Engineer: Which surface of the target does this nanobody cover? The target is a LOB domain-containing protein from flowering plants (Mesangiospermae).

Target sequence: MGSGSPCASCKLLRRRCTKDCIFAPFFPADDPHKFAIVHKVFGASNVSKMLQELPAQQQGDAVSSLVYEVNDRMRDPVYG

Starting nanobody: QVQLVESGGGLVQPGGSLRLSCVASGFTISDNIINWFRQAPGKEREFVAGVIGSPDFAYYADSVKGRFTVSRDDAKNTVYLQMNSLKPEDTGVYYCKRTDDYYDDDLWGQGTQVTVSS

Predicted structure:
Amino acid sequence: MGSGSPCASCKLLRRRCTKDCIFAPFFPADDPHKFAIVHKVFGASNVSKMLQELPAQQQGDAVSSLVYEVNDRMRDPVYG
Amino acid sequence: QVQLVESGGGLVQPGGSLRLSCVASGFTISDNIINWFRQAPGKEREFVAGVIGSPDFAYYADSVKGRFTVSRDDAKNTVYLQMNSLKPEDTGVYYCKRTDDYYDDDLWGQGTQVTVSS
Repeated sequence: MGSGSPCASCKLLRRRCTKDCIFAPFFPADDPHKFAIVHKVFGASNVSKMLQELPAQQQGDAVSSLVYEVNDRMRDPVYG
Repeated sequence: QVQLVESGGGLVQPGGSLRLSCVASGFTISDNIINWFRQAPGKEREFVAGVIGSPDFAYYADSVKGRFTVSRDDAKNTVYLQMNSLKPEDTGVYYCKRTDDYYDDDLWGQGTQVTVSS
């Protein structure tokens, strides 16, 4: 089933995904973990504000750098 | 009463360095996103650098990446822009900006002049 599902960001945020969604190009529905970790560390508002200020051609690289940074920060082990 | 004030600009030779400061009053930078922009004569303001999160995550325009470093000091309510390996193309008025998601009520500082010339 590949019908017009919301992007991973809008699915997690439980909101309507519009054609102008700033997250959609970078957080596709088939990779939900990508947005989940970024959201956990920074929140959707901070990511949206960062993307709004960047020129369009730089947004993708910025997202990749952000995801890399988040993965680095989340290496701590889990204890009981 | 809410304002941003830039300082640290000046005249510097190519290859030189400057450190700009953006001091916030009337609000805390920890709850806000502060970005740096610049405007050369005859051009529109362009994004330079920004920072989000704690610890800081910095992001940059391609034209300054590797040469500029943005940081912030929450205790001093200040955002910094360390500019290294300056080029004549970096000349302009540098502004800091607070971006507001809901009201499009951006706050700009008055700017600080940076001139890179022999």

Analyst: A mostly helical face, where the target's Phe42, Met50, Leu54 and Leu66 offer hydrophobic surface beside polar Asn46 and charged Lys49, Glu53 and Arg73. Numbering is sequential along each chain, without antibody conventions. Every structure and outcome here is computed, with no experimental check.

Engineer: Each trial modifies the best design so far, the template. Can I52V/S54G/D101N out-bind the starting one?

Analyst: No, it is predicted to fall short. The binder's Ile52 rests against target Phe42 and Asn46, Ser54 grazes target Arg73, and Asp101 hydrogen-bonds to target Ser45. The variant has no reliable placement, so the cause is unclear.

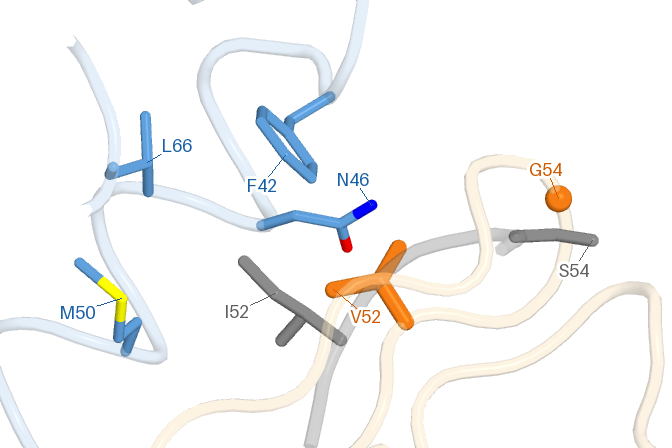
I52V and S54G near target Phe42, Asn46 and Met50, with old side chains gray, new ones orange and target residues blue. The close-ups each come from a single predicted structure, whose polar contacts are dashed; the text follows the consensus of the predictions, so the two can differ.

Engineer: Before I order N35D/D101S, does it hurt binding?

Analyst: Yes, predicted binding suffers badly, and the docking is uncertain. The binder's Asn35 touches target Glu53, so aspartate there could bring repulsion. Serine at 101 also removes a negative charge beside target Lys49.

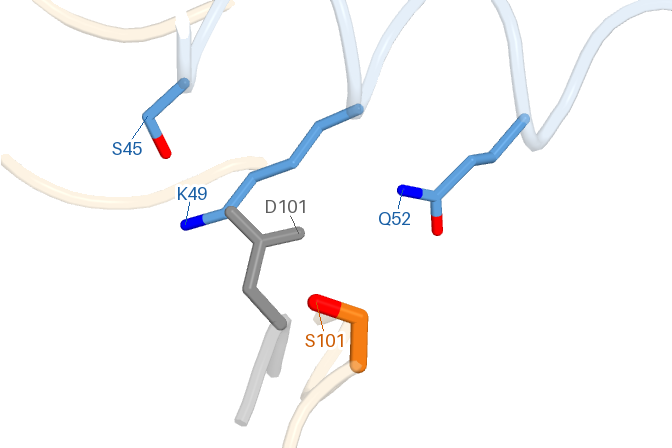
D101S overlaid on the template's pose, near target Ser45, Lys49 and Gln52.

Engineer: Would I33Q/N35D bind better or worse than the template?

Analyst: Much worse, by prediction, with no dependable pose. The same acid appears beside target Glu53, while polar glutamine replaces the binder's Ile33, which lies against target Asn46 and Lys49. Either could be responsible.

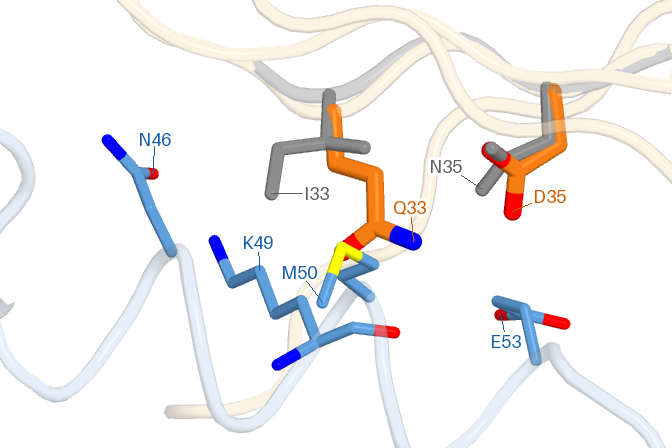
I33Q and N35D overlaid on the template's pose, near target Asn46, Lys49 and Glu53.

Engineer: Can P55Y/D101Y beat the template?

Analyst: No, it is predicted to fall far short. The binder's Pro55 touches target Arg73 and bonds to it through the backbone, while Asp101 meets target Ser45 and Lys49. Tyrosines might crowd these sites, but no trustworthy complex emerges to show it.

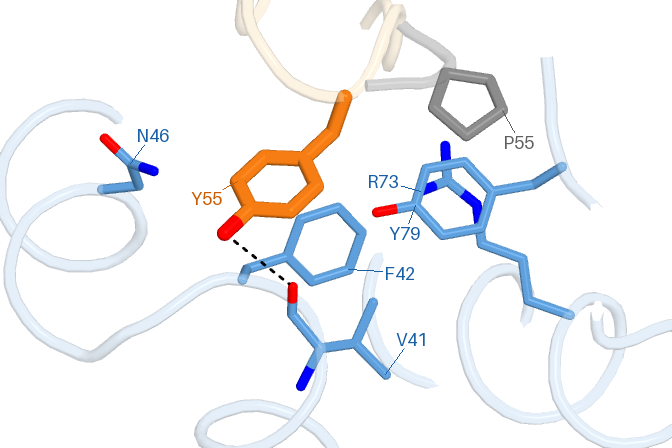
P55Y near target Val41, Phe42 and Arg73.

Engineer: Does I52W/S54D/Y59K harm binding?

Analyst: Yes, severely in the prediction, and the arrangement is unresolved. Tryptophan may be too bulky for the binder's position 52. Lysine also puts a charge where its Tyr59 covers target Met50 and Leu54, a hydrophobic patch.

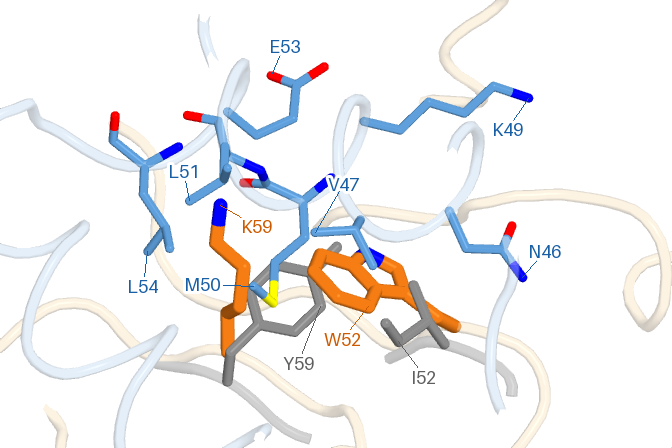
I52W and Y59K overlaid on the template's pose, near target Asn46, Met50 and Leu54.

Engineer: Is I52F/G53L better or worse?

Analyst: Neither; predicted binding is about the same. The binder's Phe52 keeps target Phe42 and Asn46 and adds Met50 and Leu66, while its Leu53 finds no lasting partner. However, binder Phe57 loses target Met50 and Tyr59 loses target Leu54, so gains and losses may cancel. The starting design remains the template.

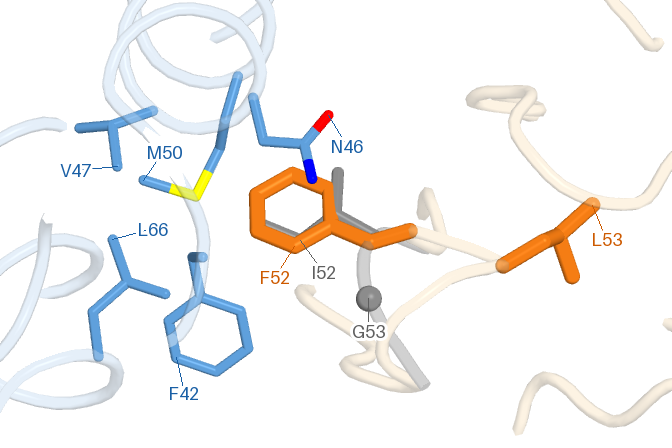
I52F and G53L near target Phe42, Asn46, Met50 and Leu66.

Engineer: Can P55T/Y102D out-bind the template?

Analyst: Yes, it is predicted to, and both replacements carry forward. The binder's Thr55 leans on target Phe42, where proline engaged Arg73. Binder position 102 has no steady contact before or after. Elsewhere, binder Ile52, Asp56 and Phe57 lose links to target Phe42, Arg73 and Met50 respectively, so the contacts don't readily explain the gain.

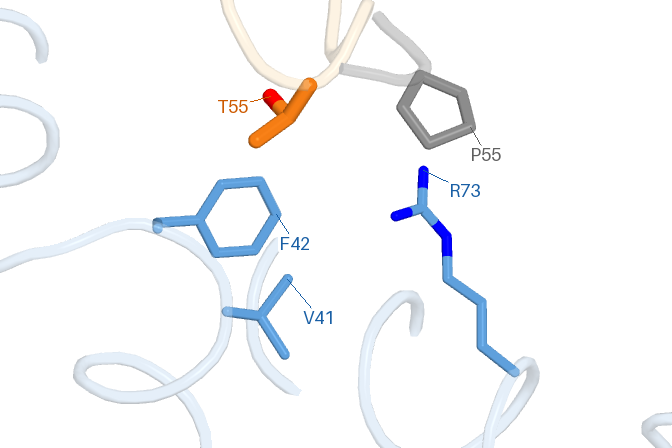
P55T near target Val41, Phe42 and Arg73.

Engineer: Before T55F/T99N goes on the order sheet, does it hurt?

Analyst: Yes, modelled binding suffers. The binder's Phe55 keeps target Phe42, adding Val41 and a backbone bond to Arg73. But its Asn99 retains only target Lys49, giving up threonine's hydrogen bond to Glu53, and binder Asn35 and Lys97 also lose packing against that glutamate. Those losses may outweigh the additions.

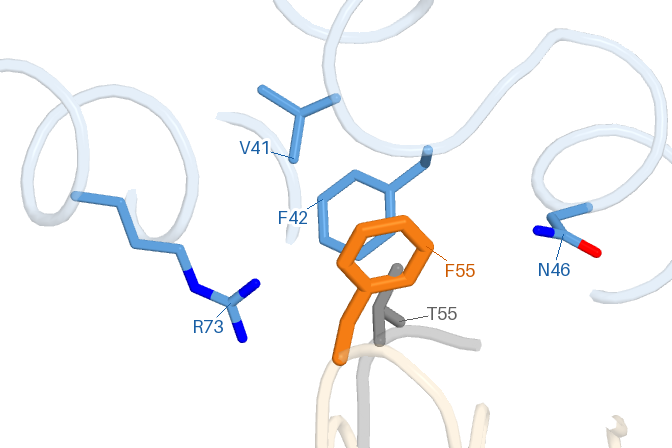
T55F near target Val41, Phe42 and Arg73.

Engineer: Would T99V/Y103P/D106G bind better or worse?

Analyst: Better, by prediction, making it the new template. The binder's Val99 preserves threonine's packing against target Lys49 and Glu53 without the hydrogen bond, and binder Asn35 now bonds to Glu53. Its Pro103 reaches target Gln52, where tyrosine made no steady contact. Removing the binder's Asp106 plausibly relieves repulsion from Glu53, though no replacement can take sole credit.

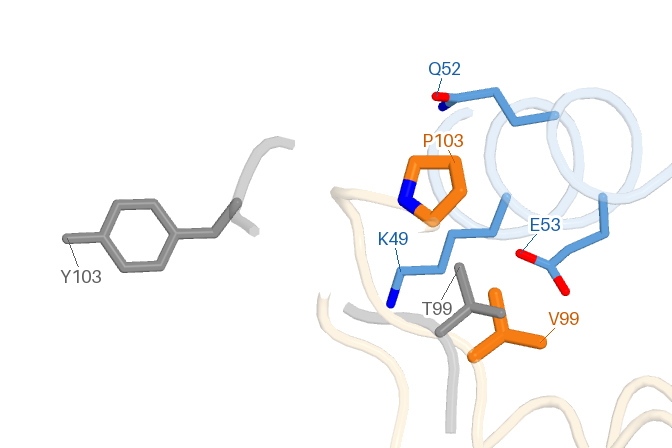
T99V and Y103P near target Lys49, Gln52 and Glu53.

Engineer: Can I33L/F57I outdo that template?

Analyst: No, it is expected to bind far more weakly. The binder's Phe57 spans target Phe42, Ser65, Leu66 and Glu69, whereas isoleucine keeps only Phe42 and Glu69, perhaps lacking the ring's breadth. Its Leu33 trades target Asn46 for Met50, and its Ser54 loses a hydrogen bond to Asn46.

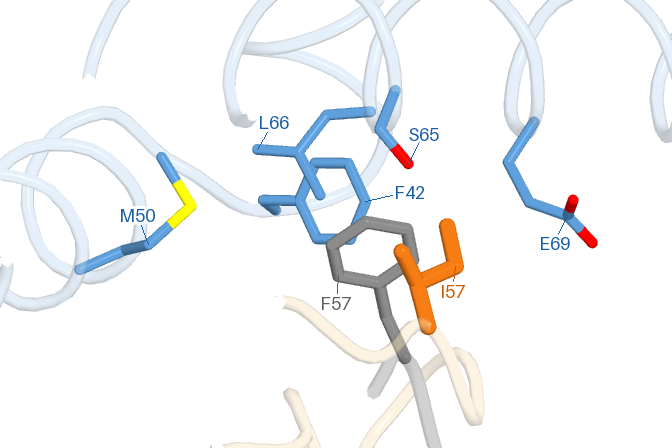
F57I near target Phe42, Ser65, Leu66 and Glu69.

Engineer: Does F57L/D100K damage binding?

Analyst: Yes, predicted binding drops sharply. The binder's Leu57 leaves target Ser65 and Leu66 for Val70 and Arg73, and its Ser54 again loses the bond to target Asn46. Binder Lys100 only brushes the target, but it replaces an acid with a like charge near target Lys49, which may contribute.

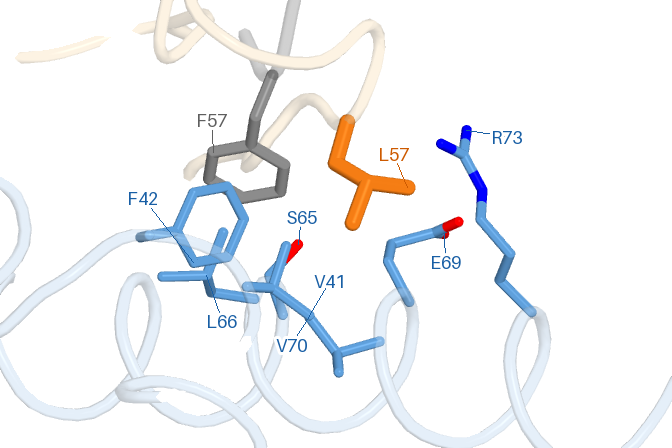
F57L near target Phe42, Leu66, Glu69, Val70 and Arg73.

Engineer: Is I33K/S54G/D100S stronger or weaker than the template?

Analyst: Far weaker in the prediction, with no convincing binding arrangement. Lysine at binder position 33 would face the target's own Lys49, and glycine cannot supply Ser54's side-chain hydroxyl near target Asn46. Both are plausible costs, as is losing the binder's Asp100 near Lys49.

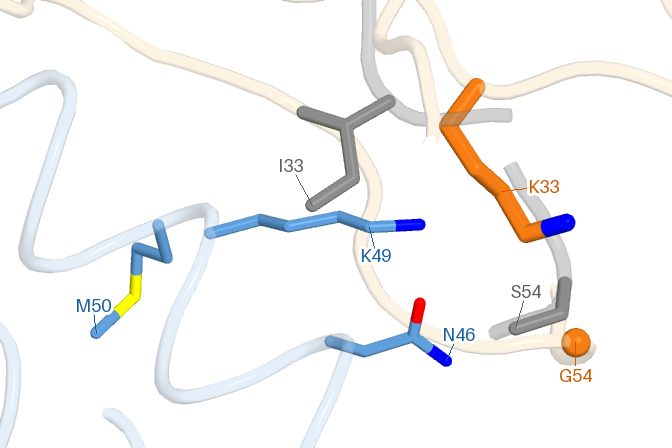
I33K and S54G near target Asn46, Lys49 and Met50.

Engineer: Can I52M/G53V out-bind the template?

Analyst: Yes, it is predicted to, and it becomes the template. The binder's Ile52 now touches only target Asn46, whereas methionine also reaches Phe42 and Met50. Its flexible chain may suit that hydrophobic surface. Binder Val53 makes no steady contact but could shape the loop. The gain comes despite binder Ser54 losing its bond to Asn46.

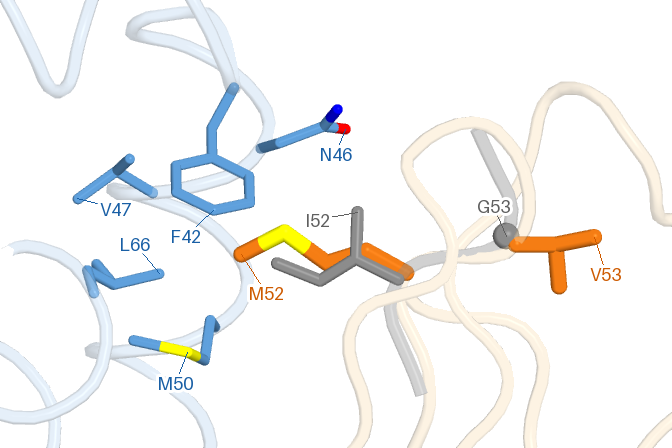
I52M and G53V near target Phe42, Asn46 and Met50.

Engineer: Before I order M52T/F57A, does it weaken binding?

Analyst: Yes, greatly, according to the prediction, and no pose is credible. Both replacements shrink binder side chains that cover target Phe42, probably exposing much of the hydrophobic patch running to Met50 and Leu66.

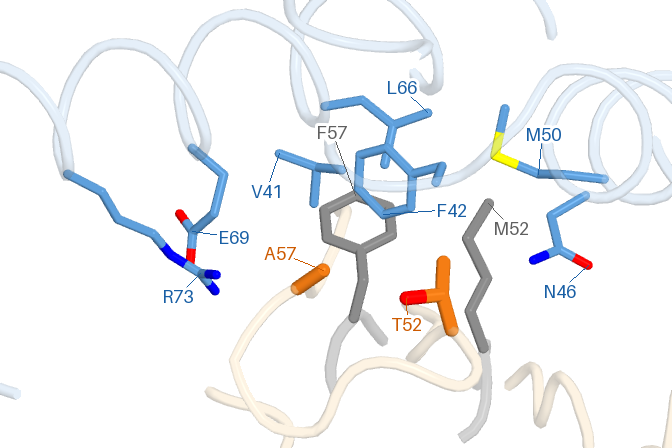
M52T and F57A near target Phe42, Asn46, Met50 and Leu66.

Engineer: Would I33Y/Y59F bind better or worse?

Analyst: Worse, as modelled. The binder's Phe59 keeps tyrosine's contacts with target Met50 and Leu54, while its Tyr33 exchanges target Asn46 for Met50. The ring at 33 may fit poorly, but a cost from the missing hydroxyl at 59 cannot be excluded.

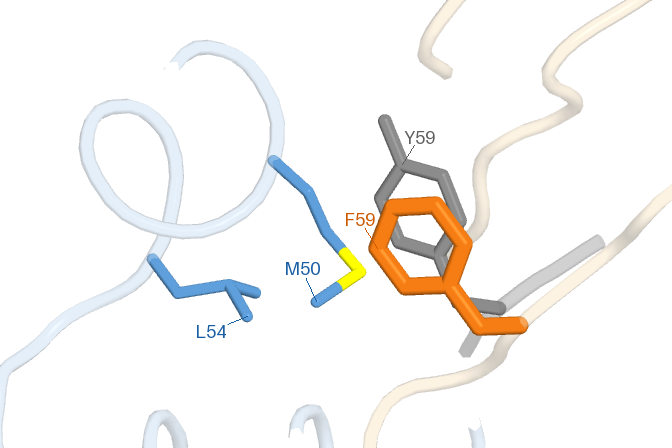
Y59F near target Met50 and Leu54.

Engineer: Can D56L/F57D beat the template?

Analyst: No, it is predicted to trail far behind. The binder's Leu56 loses aspartate's backbone bond to target Arg73. Its Asp57 forms a salt bridge with Arg73 and touches target Val41, but abandons all the ring's contacts. The binder shifts, losing links to target Lys49, Met50 and Glu53, so the new ion pair appears poor compensation.

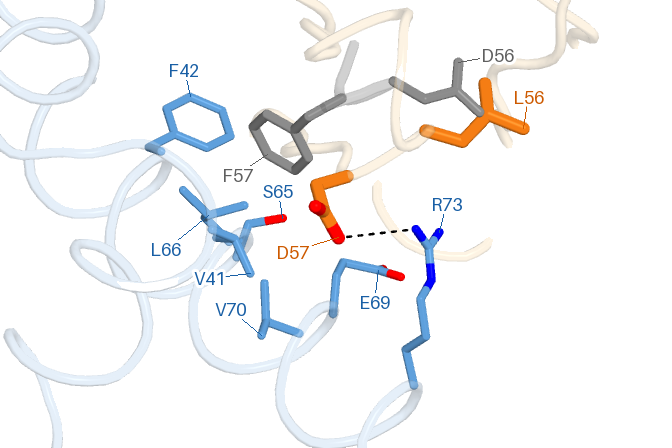
D56L and F57D near target Phe42, Leu66, Glu69 and Arg73.

Engineer: Does S54R/F57L hurt?

Analyst: Yes, computed binding suffers. The binder's Arg54 finds no stable partner, where serine skimmed target Asn46. Its Leu57 holds target Phe42, Leu66 and Glu69 but misses Ser65, again suggesting that an aliphatic chain cannot quite replace the ring.

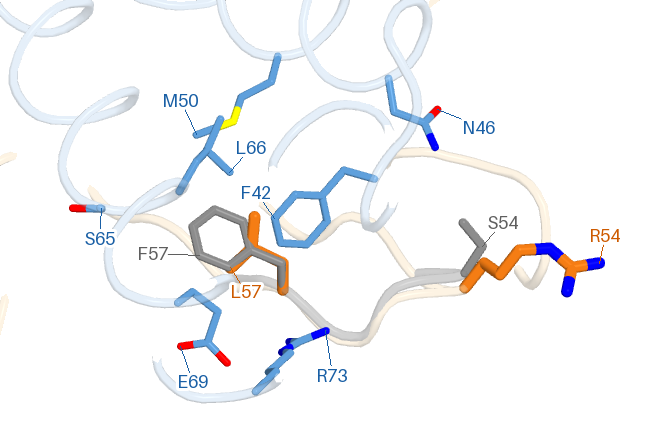
S54R and F57L near target Phe42, Asn46, Ser65, Leu66 and Glu69.

Engineer: Is N35D/Y59P/P103L better or worse than the template?

Analyst: Much worse, by prediction, with the placement left uncertain. On the binder, an acid replaces Asn35, a hydrogen-bond partner of target Glu53. Proline removes the ring covering target Met50 and Leu54, and leucine replaces the proline touching target Gln52. Their effects cannot be separated.

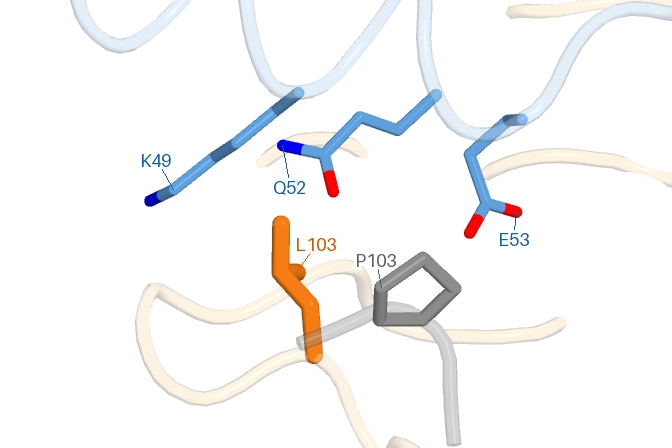
P103L overlaid on the template's pose, near target Lys49, Gln52 and Glu53.

Engineer: Can I33L/D105Y out-bind the template?

Analyst: No, the prediction is a tie, so the template stays. The binder's Leu33 keeps target Asn46 and Lys49 and adds Met50, while its position 105 makes no steady contact either way. Leucine seems tolerated, which hints that F57I drove the earlier I33L/F57I loss, although the template has since changed.

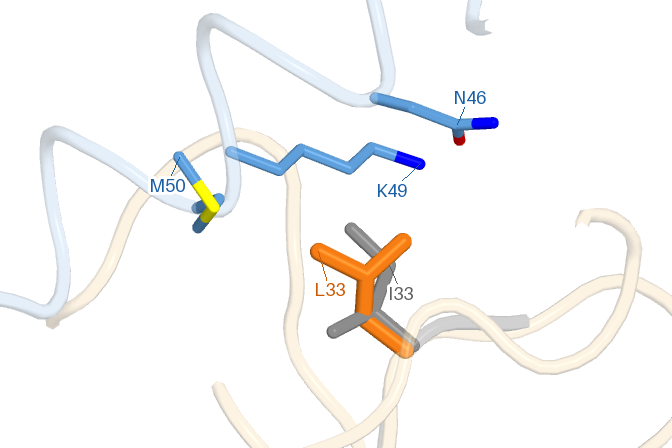
I33L near target Asn46, Lys49 and Met50.

Engineer: Which design comes out best overall?

Analyst: The one carrying I52M/G53V/P55T/T99V/Y102D/Y103P/D106G. It is predicted to bind far better than the start, with moderate confidence in its interface.

Final nanobody: QVQLVESGGGLVQPGGSLRLSCVASGFTISDNIINWFRQAPGKEREFVAGVMVSTDFAYYADSVKGRFTVSRDDAKNTVYLQMNSLKPEDTGVYYCKRVDDDPDDGLWGQGTQVTVSS

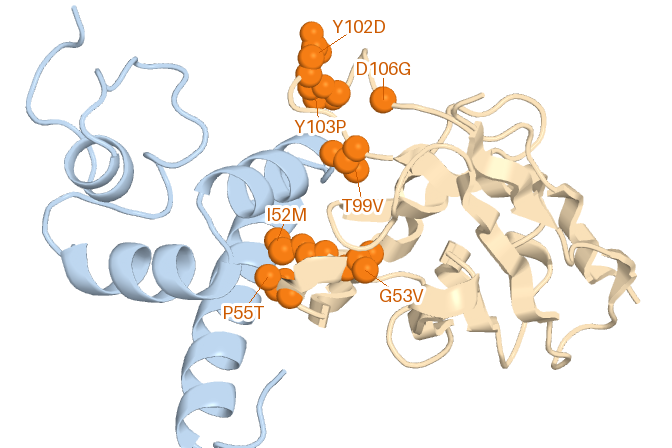
The whole final complex, with the target pale blue, the binder pale orange and side chains that differ from the start as orange spheres.

Engineer: What does this target want from a binder?

Analyst: The predictions favor hydrophobic coverage from CDR2. That means phenylalanine at binder position 57 across target Phe42, Ser65, Leu66 and Glu69, methionine at 52 reaching target Phe42 and Met50, and tyrosine at 59 over target Met50 and Leu54. Alongside them, the binder's Thr55 and Asp56 make backbone bonds to target Arg73.

They also favor complementary polar partners. Target Glu53 takes a hydrogen bond from binder Asn35 and a salt bridge from binder Lys97, while target Lys49 pairs with binder Asp101. Modest nonpolar side chains fit around these: isoleucine or leucine at binder position 33, valine at 99 and proline at 103.

Since replacements always come in groups, the cautions are inferences. The predictions argue against shrinking the binder's residues at 52 or 57, putting tryptophan at 52, and placing like charges together, whether an acid near target Glu53 or a lysine near target Lys49.